Engineer: The target is a DsrE family protein from a Xanthomonadales bacterium.

Target sequence: MKALIFVTENHLSANVQWQYDRVMALLSYDYDVSLVFMNEGVSQLQSKMWNILGLMEVNQVYVFESGNELNTRLEYEVITISEIKELIAQVDIVI

Starting minibinder: SALQAEILAGFLRLLAESRRIVAEAKASHGGESTPEGRKVVAKAKKDVRRDLRIFIFNAWQALTRVGDPDDAFDFLKELHKDVPAI

The predicted pose of the binder on its target:
Amino acid sequence: MKALIFVTENHLSANVQWQYDRVMALLSYDYDVSLVFMNEGVSQLQSKMWNILGLMEVNQVYVFESGNELNTRLEYEVITISEIKELIAQVDIVI
Amino acid sequence: SALQAEILAGFLRLLAESRRIVAEAKASHGGESTPEGRKVVAKAKKDVRRDLRIFIFNAWQALTRVGDPDDAFDFLKELHKDVPAI
């Protein structure tokens, strides 16, 4: 089961914890998870909370419209709108 | 720390059990010499690796409640080195 998750809110949002918990629950059920950090959500990559994803074997971490290196231990790939459209077409669930 | 020592001890116990489970799978159904045996071994490896990752995540949650996330990550990264080797 493939899930695509958009992280769009900054690290101060009340919704951050719920989204984080949802991602971790999906990983516990062996979902193939892809994350796209965009808009204000890019600031969450500089939060240390997501660093554990590397140890959870999450390899599909993307950033939309960031040209600058971010201070994170997490490996990510810069992605285009065309590639996002391709991801949406390939997954079973978009959140 | 005392919490890290407890986590390490728990991880080593789970790792030993995981190795035993995979070894038993290899000893069954003709082992990796048959298609059915290869499926049994592959499933056993997948299941124990998932359990080890879940252990590491639960440890991450416990460690980051009481300490620096960078220290937690460095400690758990050392434990994780054994997971792919299963």

Analyst: Every structure and outcome here is a prediction, and none is a measurement.

Engineer: What does H to Y at binder position 80 do?

Analyst: H80, in helix 3, rests against target L55 and hydrogen-bonds to its backbone. Predicted binding is reduced. Tyrosine keeps those contacts and adds packing and a hydrogen bond with target E57, but binder R53 stops packing there. The larger ring may displace a useful neighbour.

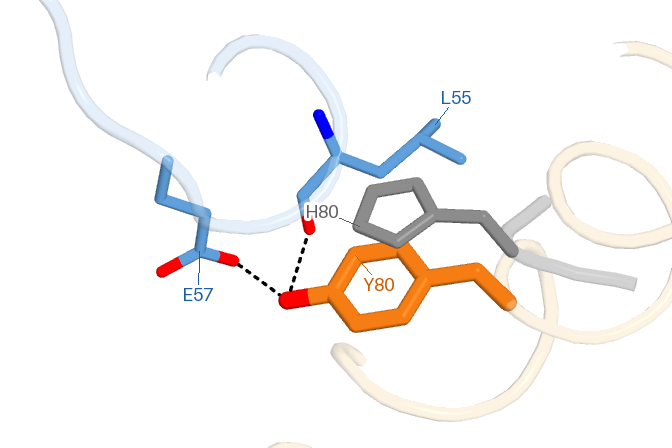
H to Y at position 80, with the old side chain gray, the new one orange, and target L55 and E57 blue. Only one of the repeated predictions is pictured each time, with dashes for its possible hydrogen bonds; only those that persist from model to model count as bonds in the text.

Engineer: What about F to K at position 73?

Analyst: Binder F73, in helix 3, lies against target N51, L55 and R73. Computed binding goes down sharply, and the binder cannot be placed reliably. Lysine probably sacrifices nonpolar packing while bringing positive charge near target R73.

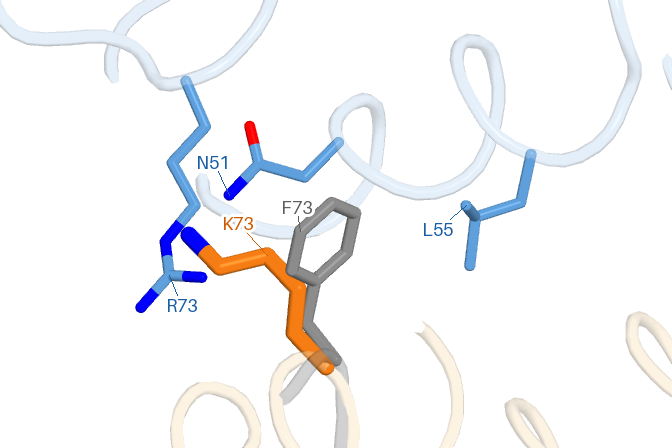
F to K at position 73, overlaid on the earlier pose, with target N51, L55 and R73.

Engineer: And F to L at position 73?

Analyst: This replaces the same ring beside target N51, L55 and R73. Predicted binding is improved, making this mutant the running best. Leucine trades target L55 for I52, and binder D70 gains a backbone hydrogen bond to target R73. A compact, branched side chain may fit better, even though binder H80 loses its hydrogen bond and binder K77 approaches the like-charged target R73.

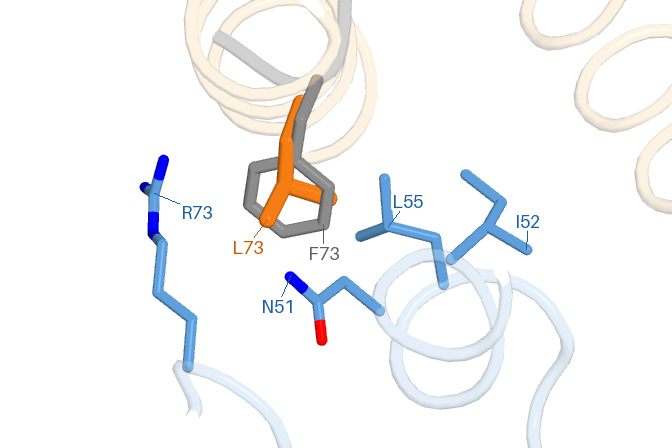
F to L at position 73, with target N51, I52, L55 and R73.

Engineer: How does F to H at position 57 fare?

Analyst: In the running best, F57 of helix 2 touches target Y20, M24 and M56. Predicted binding is essentially unchanged, so phenylalanine stays. Histidine keeps that packing and hydrogen-bonds to Y20, while binder W60 loses contact with target M49. The gain and loss may cancel.

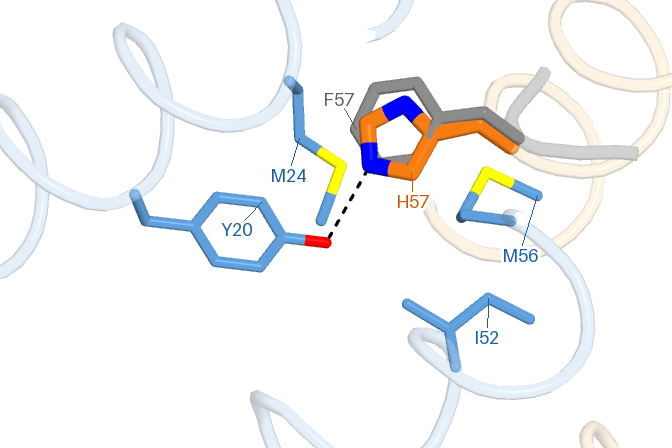
F to H at position 57, with target Y20, M24, I52 and M56.

Engineer: What happens with L to Y at position 73?

Analyst: Binder L73 contacts target N51, I52 and R73. The substitution is expected to hurt. Tyrosine meets target L55 instead of I52, and binder H80 recovers its hydrogen bond while binder D70 loses its backbone one. This resembles the phenylalanine arrangement, suggesting that aromatic rings fit less well here.

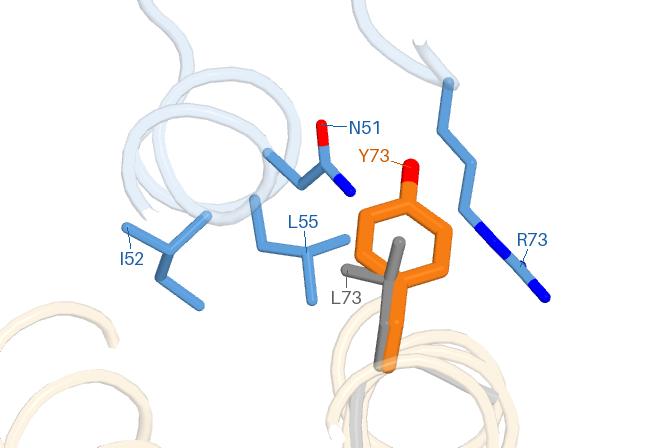
L to Y at position 73, with target N51, I52, L55 and R73.

Engineer: And R to P at position 13?

Analyst: Binder R13, in helix 1, has no lasting contact with the target. Computed binding goes up, and P13 joins L73 in the running best. Proline makes no lasting contact either, so the interface does not explain the gain. Proline usually disrupts helices, which makes this hard to generalize.

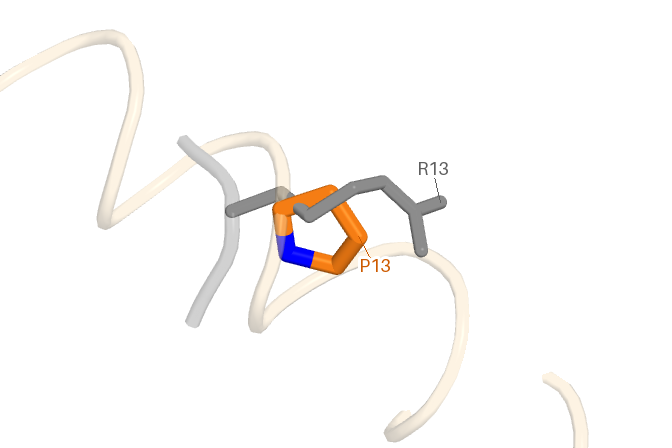
R to P at position 13, with no target residue near enough to show.

Engineer: What about L to K at position 8, F to H at position 57 and R to E at position 65 together?

Analyst: Binder L8 in helix 1 and R65 in helix 2 lack steady target contacts, while F57 sits against target Y20, M24 and M56. Predicted binding is improved, and all three are carried forward. H57 retains the packing and hydrogen-bonds to Y20, whereas K8 and E65 remain unengaged. Histidine alone was neutral earlier, so no single substitution can take the credit.

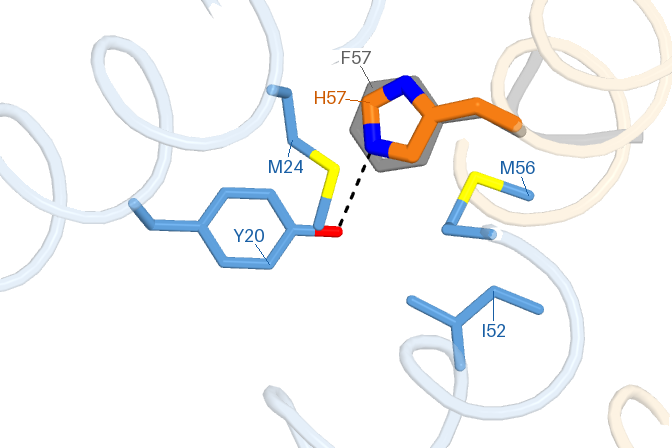
F to H at position 57, with target Y20, M24, I52 and M56.

Engineer: How about combining K to R at position 46, D to Q at position 70 and H to R at position 80?

Analyst: Binder K46, in helix 2, touches target D30. In helix 3, D70 forms salt bridges with target K48 and R73, and H80 touches target L55. Computed binding falls steeply, leaving no dependable model of the complex. Losing D70's negative charge is a plausible cause, but its effect is not isolated.

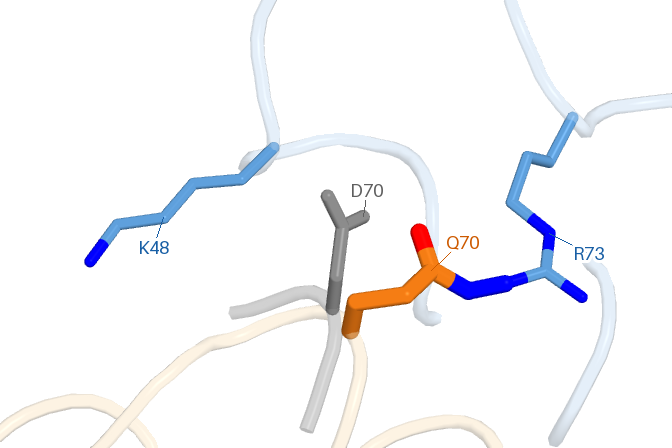
D to Q at position 70, with target K48 and R73.

Engineer: What does L to F at position 73 do in this background?

Analyst: Leucine still sits against target N51, I52 and R73. Predicted binding is reduced. Phenylalanine exchanges target I52 for L55, and binder H80 regains its hydrogen bond to the L55 backbone. Leucine's fit against I52 seems to matter more than that bond.

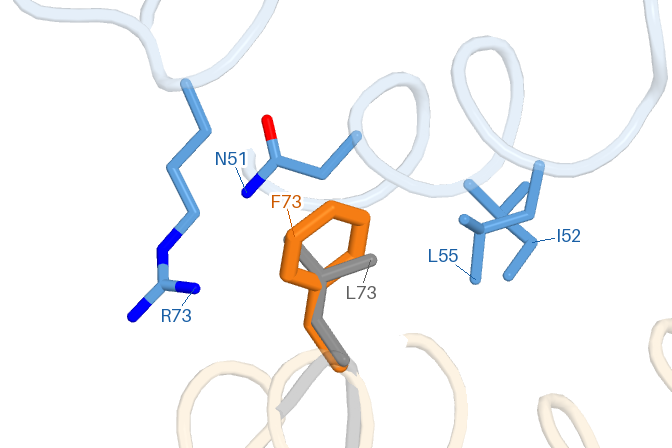
L to F at position 73, with target N51, I52, L55 and R73.

Engineer: And K to H at position 46?

Analyst: Binder K46 leans on target D30. Computed binding stays about level, so the running best keeps lysine. Histidine touches D30 and hydrogen-bonds to it, but binder R50 stops packing there and binder R53 loses a hydrogen bond to the target L27 backbone. These changes may offset each other.

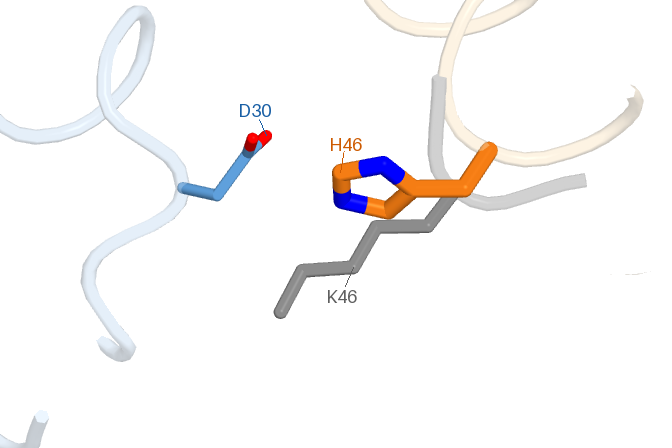
K to H at position 46, with target D30.

Engineer: What follows from D to R at position 74?

Analyst: Binder D74, in helix 3, forms a salt bridge with target R73. Reversing its charge is expected to hurt. Arginine finds no stable partner, and binder L73 loses contact with target R73. Repulsion has probably replaced attraction.

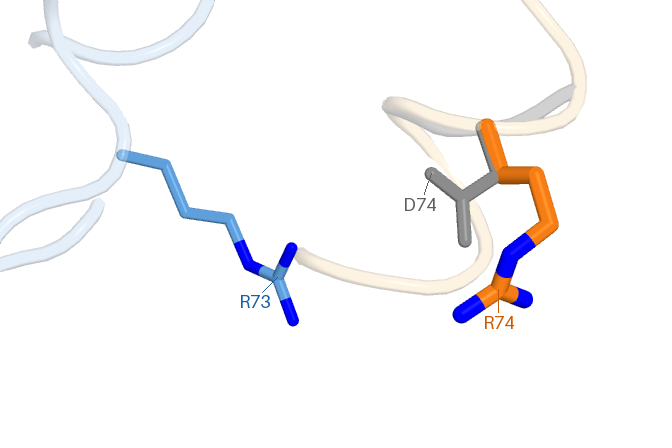
D to R at position 74, with target R73.

Engineer: How does L to R at position 76 turn out?

Analyst: Binder L76, in helix 3, only grazes target I52 and L55. Predicted binding is greatly reduced, and no trustworthy bound arrangement emerges. A long, charged side chain may be poorly tolerated beside this nonpolar patch, or may disturb the binder's own packing.

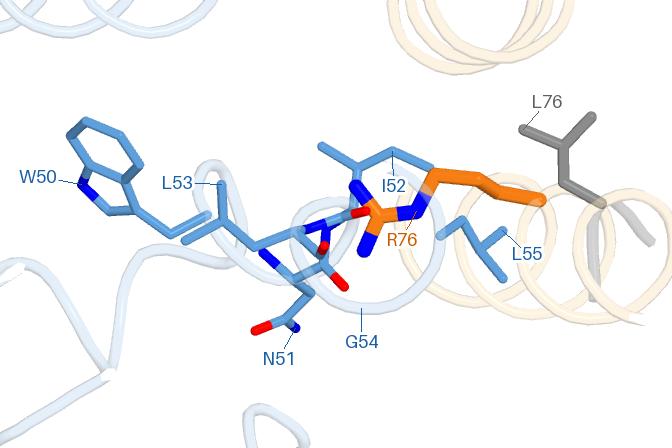
L to R at position 76, overlaid on the earlier pose, with target W50, N51, I52, L53, G54 and L55.

Engineer: What about R to H at position 50, D to E at position 70 and L to F at position 76?

Analyst: Binder R50, in helix 2, touches target S28 and forms a salt bridge with target D30. Binder D70 pairs with target K48 and R73, and L76 brushes target I52 and L55. Computed binding drops heavily, and the mutant's placement is uncertain. A lost charge, a longer acid or a bulkier ring could each contribute.

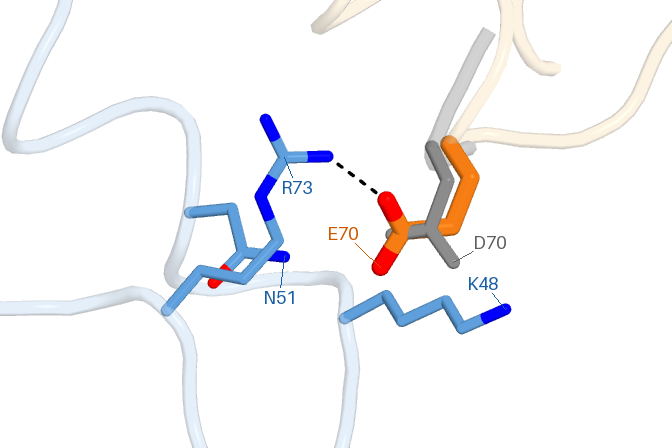
D to E at position 70, with target K48, N51 and R73.

Engineer: And G to K at position 31, I to L at position 56 and P to D at position 69?

Analyst: Binder G31 lies in a loop without steady target contact. I56 in helix 2 meets target L55 and M56, and P69 in helix 3 meets target K48. The combination is expected to hurt badly. K31 remains unengaged and D69 still touches K48, but L56 loses its contacts. Binder R50 also stops packing against target D30, and binder W60 loses target Y20 and M49. Helix 2 may sit less snugly, though the responsible substitution is unclear.

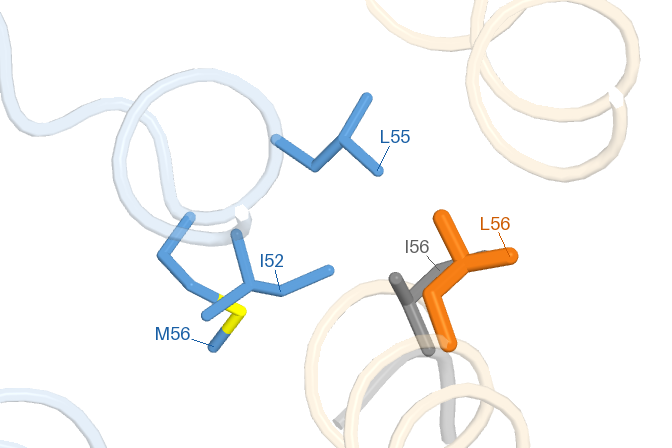
I to L at position 56, with target I52, L55 and M56.

Engineer: What does W to V at position 60 do?

Analyst: Binder W60, in helix 2, covers target M49 and I52 and hydrogen-bonds to target Y20. Predicted binding is much reduced, with no reliable pose. Valine cannot supply that hydrogen bond and is probably too small to span the patch.

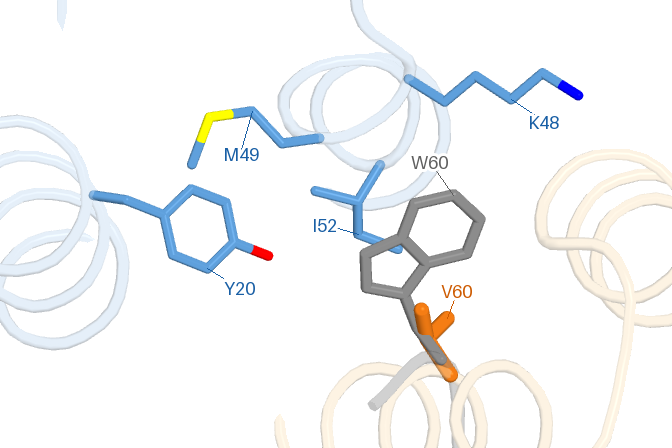
W to V at position 60, with target Y20, K48, M49 and I52.

Engineer: And H to I at position 80?

Analyst: Binder H80 rests on target L55. Computed binding goes down by a wide margin. Isoleucine still touches L55, as binder L73 now does. Farther away, binder R50 loses target D30, which pairs with binder R49 instead, and binder R53 trades packing against target E57 for a hydrogen bond to the target M56 backbone. The branched side chain may shift how the whole binder sits.

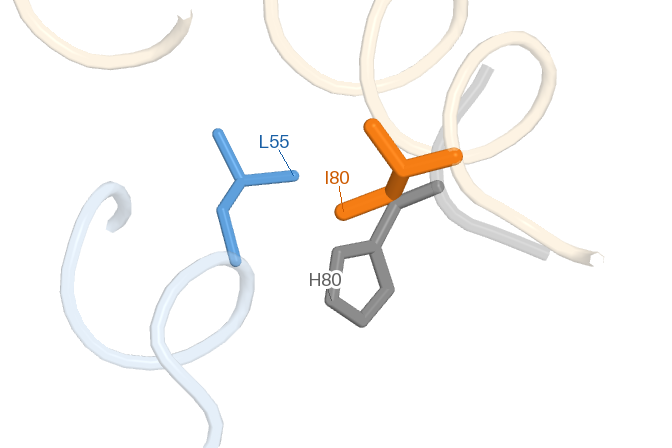
H to I at position 80, with target L55.

Engineer: Which design is best overall?

Analyst: The one carrying L to K at position 8, R to P at position 13, F to H at position 57, R to E at position 65 and F to L at position 73. Its predicted binding is far better than the starting design's, and its interface is modelled with confidence.

Final sequence: SALQAEIKAGFLPLLAESRRIVAEAKASHGGESTPEGRKVVAKAKKDVRRDLRIFIHNAWQALTEVGDPDDALDFLKELHKDVPAI

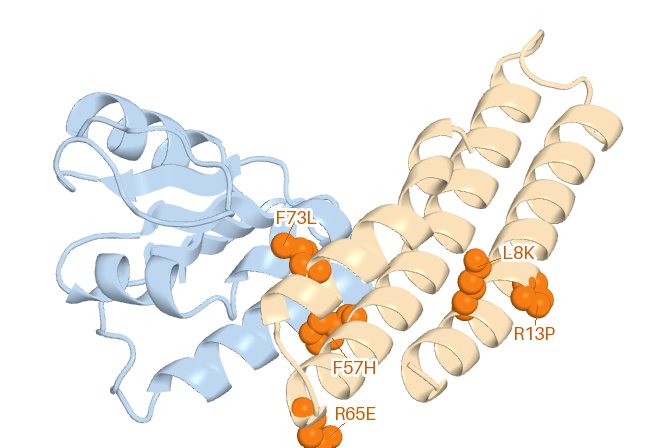
The final complex, with the target pale blue, the binder pale orange, and side chains that differ from the start as orange spheres.

Engineer: What does this target want from a binder?

Analyst: The predictions favor nonpolar packing from helices 2 and 3, flanked by complementary charges. Binder I56, W60 and L73 cover the patch around target M49, I52, L55 and M56, while histidine or phenylalanine at position 57 meets target Y20 and M24. Positive binder R50 and R53 face the acidic site at target D30 and E57, and negative binder D70 and D74 face the basic site at target K48 and R73.

On the binder, the predictions also favor keeping leucine at 76 and histidine at 80. They argue against an aromatic ring or lysine at 73, arginine at 74 or 76, a small side chain such as valine at 60, and tyrosine or isoleucine at 80.